Engineer: The target is YqfC, a putative sporulation protein from Eubacteriales, or possibly one domain of it.

Its sequence is: MNVPGDVLYGDVLVRLSGNREAIIENYKGILLYTPEEIAVACKKFTLRFCGEHMHIQYFSGSDMKVIGTIETITYVSNGDLCF

The starting design is a 72-residue minibinder: NNFYSKISKKEKRQMIEMFKLILKWYLRENGKPKLSEKELEEIAEEFWDYFEDEYDGTQDVHYMMIDWIENN

The two are predicted to dock like this:
């Protein structure tokens, strides 16, 4: 049985259901929140979700669920994000 | 039983910060003046009291807050 990376290293996990739903685990915070762009701070990088009509449907602890039309997910070096 | 009745202090803080982001989103999208950090905090804490009592695990939190803002 393999140990998931998040158990060993605290990595962010992203689970996608098509292009309509993303569940994000082990995030540190939210840097930008608009219907077209949601930027999620993680330990080693920032996850940038770009799309249309996106919002966070729920969040609990270090988990959250983004819904909408997700077009791109980009790994961005911390400090390089333009708002 | 409240859905969030046993959350940690850290988890509550994270939720308050998210409520402040939803509030900022609302103000920007509706052309409203920006609020100070103190004002954002106070409103988010008021929503937390409502949310704690009314959230049953089935609602969309973003829209729940938007509806609350528009009715208060």
């Amino acid at each position: 049985m393999n140990v998931p990376g998040d158990v060993l290293y605290g990595d962010v996990l992203v689970r996608l259901s098509g292009n309509r739903e993303a569940i994000i685990e082990n995030y540190k915070g939210i840097l930008l929140y608009t219907p077209e762009e949601i930027a999620v701070a993680c330990k080693k990088f920032t996850l940038r979700f770009c799309g249309e009509h996106m919002h966070i449907q729920y969040f609990s602890g270090s988990d959250m669920k983004v819904i909408g039309t997700i077009e791109t997910i980009t790994y961005v070096s911390n400090g390089d994000l333009c708002f | 039983n409240n859905f969030y009745s046993k959350i940690s202090k850290k988890e509550k803080r994270q939720m308050i910060e998210m409520f402040k982001l939803i509030l900022k989103w609302y103000l920007r999208e509706n052309g409203k003046p920006k609020l100070s950090e103190k004002e954002l905090e106070e409103i988010a804490e008021e929503f937390w009291d409502y949310f704690e009592d009314e959230y049953d695990g089935t609602q969309d939190v973003h829209y729940m807050m938007i509806d609350w803002i528009e009715n208060n």

Where does it sit?

Analyst: On strands and loops around target Tyr33 and Phe59, mainly through its first and third helices. The structures and outcomes here are all computed predictions, with no experimental test behind them. Each mutant is made from the best design so far, the baseline, and compared with it.

Engineer: Does changing binder Met15 to Leu and Met18 to Val reduce binding?

Analyst: Yes, it reduces predicted binding. In helix 1, Leu15 still rests against target Phe59, but the shorter Val18 keeps only Phe59, giving up target Tyr33 and Ile56. Lost reach may be the cost, though the edits aren't separated.

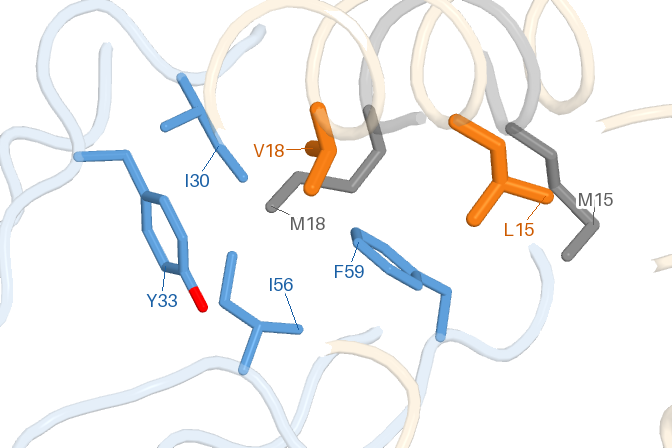
Met15 to Leu and Met18 to Val near target Tyr33, Ile56 and Phe59, with old side chains gray, new ones orange and target residues blue. These views use one predicted model apiece and draw its polar contacts as dashes; the text follows the consensus of the predictions, so the two can differ.

Engineer: Does Val61 to Met improve affinity?

Analyst: Yes, predicted affinity improves, and Met61 joins the baseline. This helix 3 residue keeps its backbone hydrogen bond to target Gln57 and its contact with target Tyr58 and Phe59, but stops packing against Gln57. No new contact explains the gain; flexible methionine may simply fit the rings better.

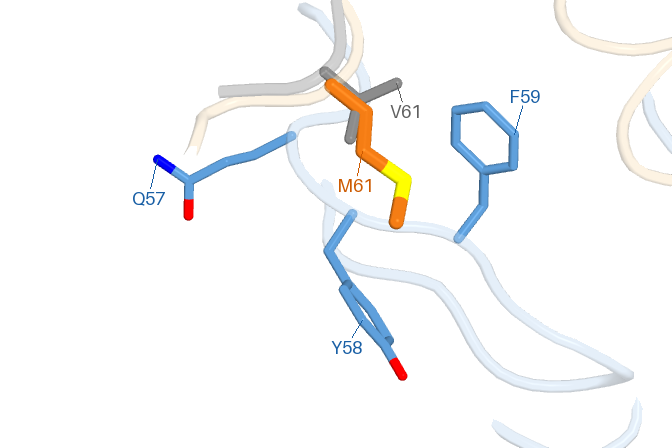
Val61 to Met beside target Gln57, Tyr58 and Phe59.

Engineer: Would the Trp25 to Tyr mutant bind weaker than the baseline, or stronger?

Analyst: Stronger, the prediction says, so Tyr25 is carried forward. On helix 1, it keeps target Tyr33, Thr34 and Pro35, adds target His55, and hydrogen-bonds to the backbone of target Met54, plausibly through its hydroxyl. Binder Arg28 also gains a salt bridge with target Glu36, though binder Glu29 brings a like charge close.

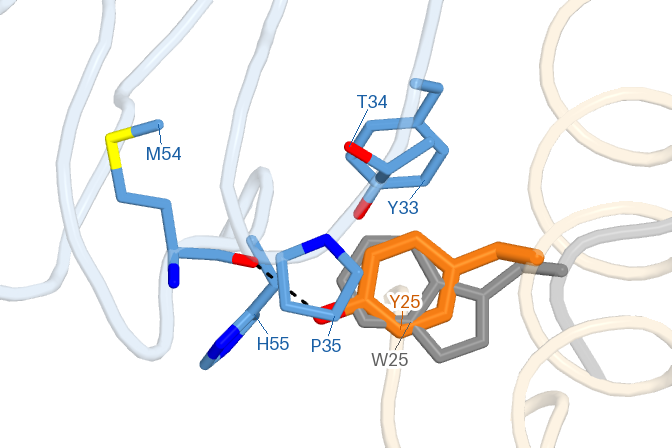
Trp25 to Tyr among target Tyr33, Pro35, Met54 and His55.

Engineer: Is Tyr4 to Gln with Tyr25 to Phe tolerated without loss of affinity?

Analyst: No, modelled affinity falls. Phe25 lacks the hydroxyl and loses both the target Met54 bond and the target His55 contact. In a binder loop, Gln4 loses a faint touch on target Phe59 and Ser60. Either edit could contribute.

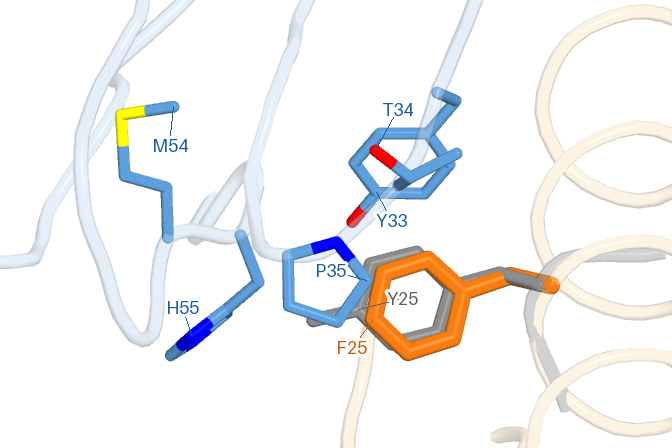
Tyr25 to Phe near target Tyr33, Met54 and His55.

Engineer: Does Met61 to Leu reduce binding?

Analyst: Yes, computed binding declines. Leucine keeps the same target partners, Gln57, Tyr58 and Phe59, but binder Ile22 comes off Phe59. A branched side chain, like the original valine, may fit less comfortably here.

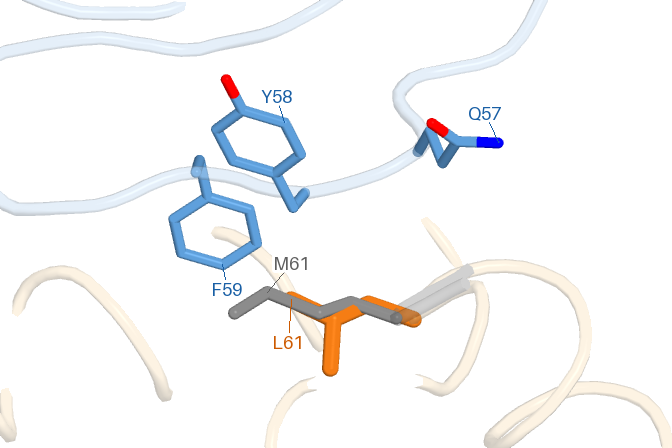
Met61 to Leu beside target Gln57, Tyr58 and Phe59.

Engineer: Does Ile22 to Phe with Tyr25 to Trp improve affinity?

Analyst: No, predicted affinity drops. Phe22 keeps target Tyr33 but loses Phe59, while Trp25 retains only target Thr34 and Pro35. Binder Phe19 also leaves target Phe59, and binder Leu21 picks up target Leu31 and Leu32. The combined bulk seems to shift helix 1.

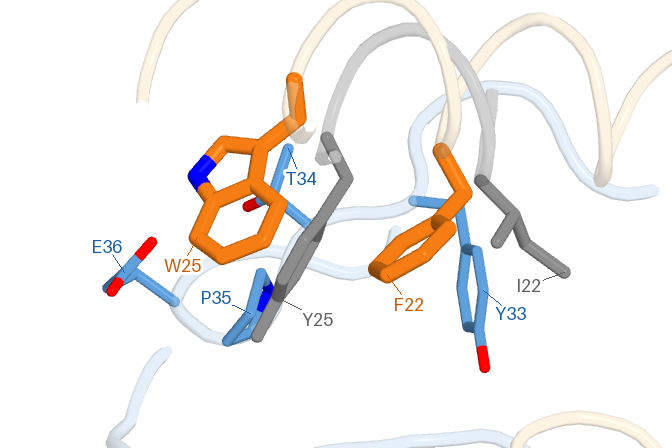
Ile22 to Phe and Tyr25 to Trp near target Tyr33, Thr34, Pro35 and Glu36, with the old binder laid onto the new pose.

Engineer: Would Phe3 to Tyr make binding weaker or stronger?

Analyst: Probably neither; the predictions are roughly equal, and the baseline stays. Neither ring makes lasting contact with the target from this loop position.

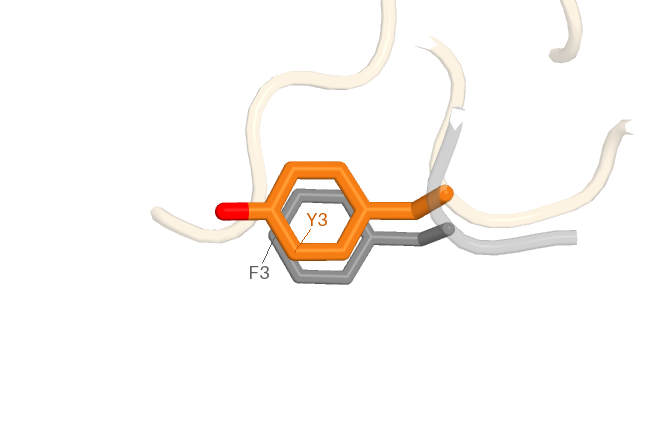
Phe3 to Tyr, with no target residue close enough to draw.

Engineer: Is Leu21 to Ile with Tyr25 to Met tolerated?

Analyst: Yes, with predicted affinity about unchanged, though neither edit is kept. In helix 1, Ile21 covers target Ile30 and Tyr33 as leucine does. Met25 holds only target Tyr33, while binder Met18 gains target Tyr27. Something may compensate, but the bond to target Met54 appears dispensable in this combination.

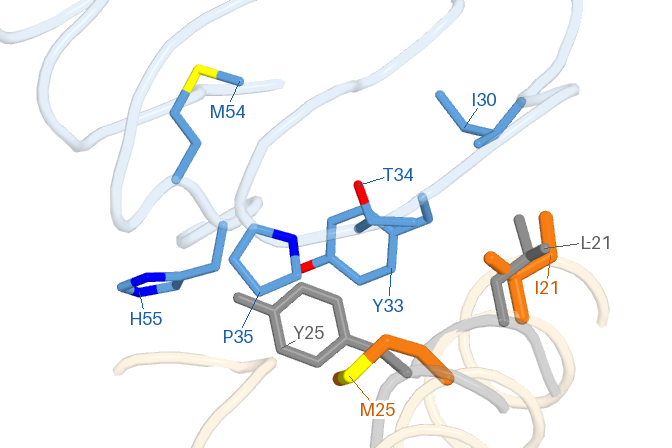
Leu21 to Ile and Tyr25 to Met near target Ile30, Tyr33 and Met54.

Engineer: Does Ala44 to Gly reduce binding?

Analyst: Yes, predicted binding falls sharply. This helix 2 position has no stable target contact either way, yet binder Phe19 and Ile22 lose target Phe59, and binder Tyr25 loses target Tyr33. Glycine favors helices poorly, so it may loosen the fold that supports the interface.

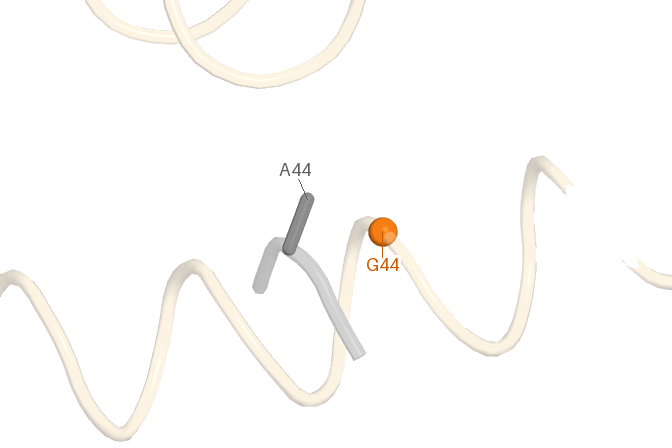
Ala44 to Gly, with no target residue near enough to show.

Engineer: Does His62 to Tyr improve affinity?

Analyst: No, predicted affinity drops steeply. From helix 3, histidine hydrogen-bonds to target Tyr33 and nestles against it and target His55. Tyrosine may be too large, but the mutant can't be placed reliably on the target, so its contacts are unknown.

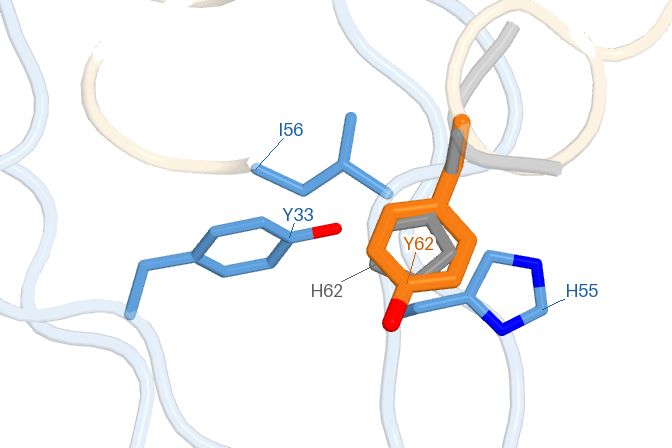
His62 to Tyr near target Tyr33, His55 and Ile56, with the mutant laid onto the earlier design's pose.

Engineer: Would the Leu21 to Arg mutant bind weaker or stronger?

Analyst: Weaker, as modelled. Arginine keeps target Ile30, bonds to its backbone and reaches target Leu31, but leaves target Tyr33. Binder Tyr25 also loses target His55. The new hydrogen bond apparently doesn't repay the lost packing.

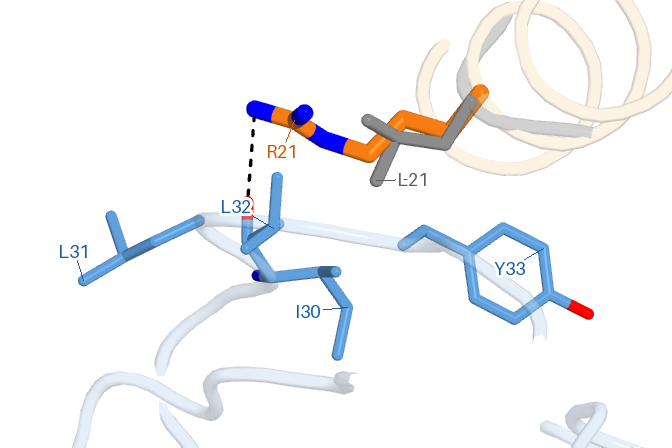
Leu21 to Arg beside target Ile30, Leu31 and Tyr33.

Engineer: Is Phe19 to Gly tolerated without loss of affinity?

Analyst: No, computed affinity is lower. Removing this helix 1 ring ends its contact with target Phe59, and binder Ile22 loses that partner too. Binder Trp48 now meets target Phe59, perhaps as a partial substitute.

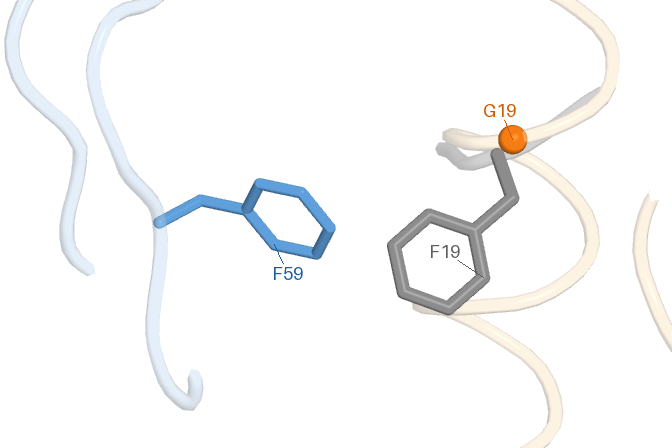
Phe19 to Gly beside target Phe59.

Engineer: Does Phe19 to Tyr reduce binding?

Analyst: Yes, the predicted reduction is large. Binder Tyr19 and Ile22 both lose target Phe59, and binder Tyr25 loses target Tyr33 and its bond to target Met54. The added hydroxyl may be hard to accommodate in a nonpolar cluster.

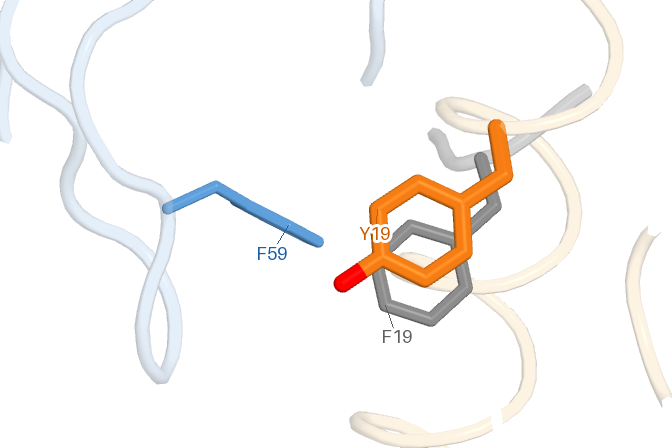
Phe19 to Tyr beside target Phe59.

Engineer: Does Phe19 to Thr improve affinity?

Analyst: No, modelled affinity drops a long way. Threonine only grazes target Phe59. Despite new contacts elsewhere, binder Leu21 loses target Tyr33, and binder Tyr25 loses target Met54 and His55. A small, polar, branched residue may unsettle the helix as well as leave a gap.

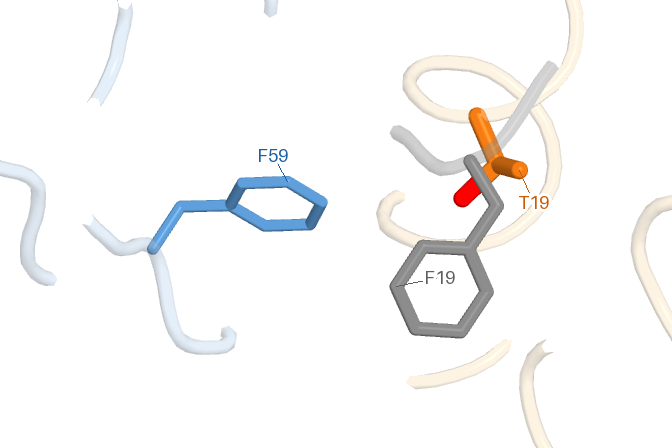
Phe19 to Thr beside target Phe59.

Engineer: Would the Tyr25 to Lys mutant bind weaker or stronger?

Analyst: Much weaker, by prediction. Lysine keeps target Tyr33 and Pro35 but loses Thr34, His55 and the Met54 bond, and binder Arg28 loses its salt bridge. The Met25 mutant sheds similar contacts without this penalty, so they don't fully explain it. An ammonium group with no bonding partner may add to the cost.

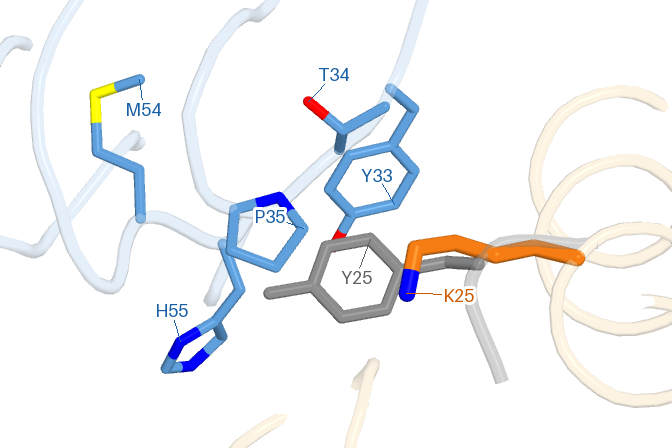
Tyr25 to Lys among target Tyr33, Pro35, Met54 and His55.

Engineer: Is Met18 to Tyr tolerated?

Analyst: No, much of the predicted affinity is lost. Tyrosine trades target Ile30 for Tyr33 and bonds to the backbone of target Ile56. But binder Phe19 and Ile22 come off target Phe59, and binder Tyr25 loses its bond to target Met54. The ring probably displaces its neighbors.

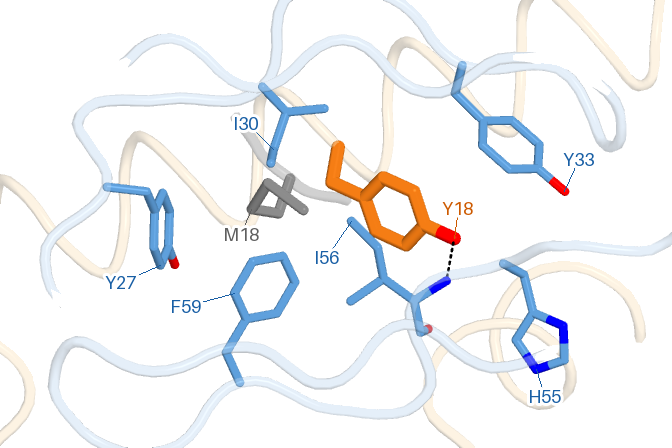
Met18 to Tyr among target Ile30, Tyr33, Ile56 and Phe59.

Engineer: Does Asp60 to Leu reduce binding?

Analyst: Yes, predicted binding is greatly reduced. From the loop before helix 3, aspartate hydrogen-bonds to target His55 and lies against target Gln57. Leucine's side chain cannot make that bond, which is a plausible cause, though the mutant has no dependable pose to inspect.

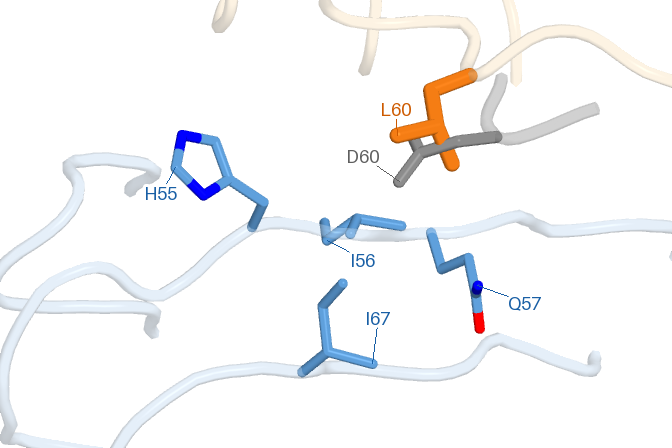
Asp60 to Leu near target His55 and Gln57.

Engineer: Does Met18 to Ile with Tyr25 to Arg improve affinity?

Analyst: Yes, predicted affinity improves, and both edits enter the baseline. Ile18 keeps target Ile30 and Phe59 and swaps Ile56 for Tyr27. Arg25 gives up target His55 but lies along target Tyr33, Thr34 and Pro35, bonding to the backbones of target Thr34 and Met54. Its guanidinium group may bridge carbonyls that lysine cannot. Target Glu36 loses both the salt bridge from binder Arg28 and the nearby like charge of binder Glu29. Neither edit can take the credit alone.

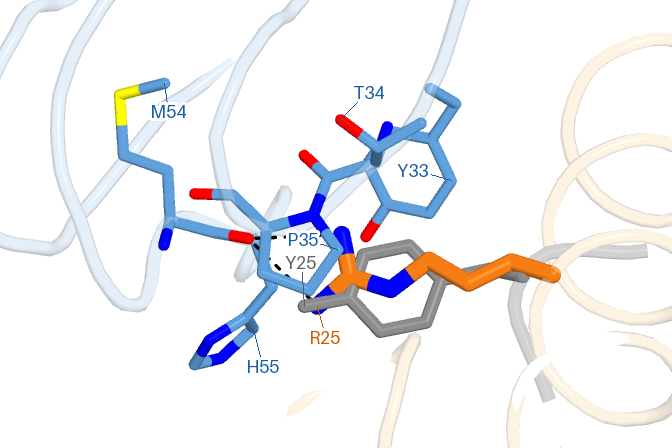
Tyr25 to Arg among target Tyr33, Thr34, Pro35 and Met54.

Engineer: Would Ile18 to Val with Ile22 to Val make binding weaker or stronger?

Analyst: Far weaker, as computed. Val18 keeps target Phe59 and gains Tyr33 but loses Tyr27 and Ile30, while Val22 loses target Phe59. Binder Gln14 also loses its bonds to the backbones of target Lys28 and Gly61. Together, the shorter side chains seem to underfill the interface.

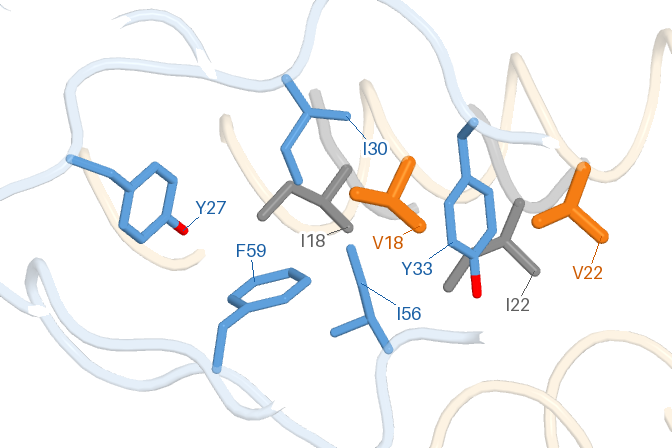
Ile18 to Val and Ile22 to Val near target Tyr27, Ile30, Tyr33 and Phe59.

Engineer: Which design is best overall?

Analyst: The one carrying Met18 to Ile, Trp25 to Arg and Val61 to Met. It is predicted to bind far better than the start, and its interface is modelled with confidence.

Its sequence is: NNFYSKISKKEKRQMIEIFKLILKRYLRENGKPKLSEKELEEIAEEFWDYFEDEYDGTQDMHYMMIDWIENN

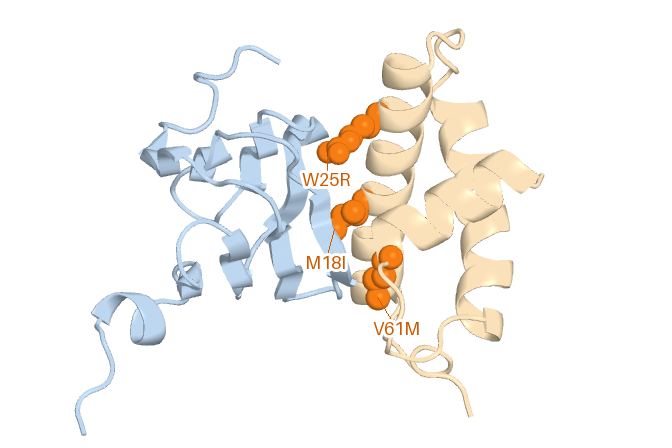
The whole final complex, with the target pale blue, the binder pale orange and side chains that differ from the start as orange spheres.

Engineer: What does this target want from a binder?

Analyst: The predictions favor closely fitted nonpolar side chains around target Phe59, supplied by binder Met15, Ile18, Phe19, Ile22 and Met61. Binder position 19 does best as phenylalanine, and 61 as unbranched methionine. At binder position 21, leucine or isoleucine covers target Ile30 and Tyr33.

They also favor polar groups with partners: binder Asp60 with target His55, and binder His62 with target Tyr33. Binder position 25 does well when it both packs and bonds to the target backbone, as tyrosine does, or arginine alongside Ile18, although methionine is tolerated alongside Ile21.

In the binder, they disfavor tyrosine at 18, 19 or 62, small residues at 19, paired valines at 18 and 22, arginine at 21, lysine at 25 and leucine at 60. They also disfavor glycine at 44, which suggests that the helix behind the interface matters too.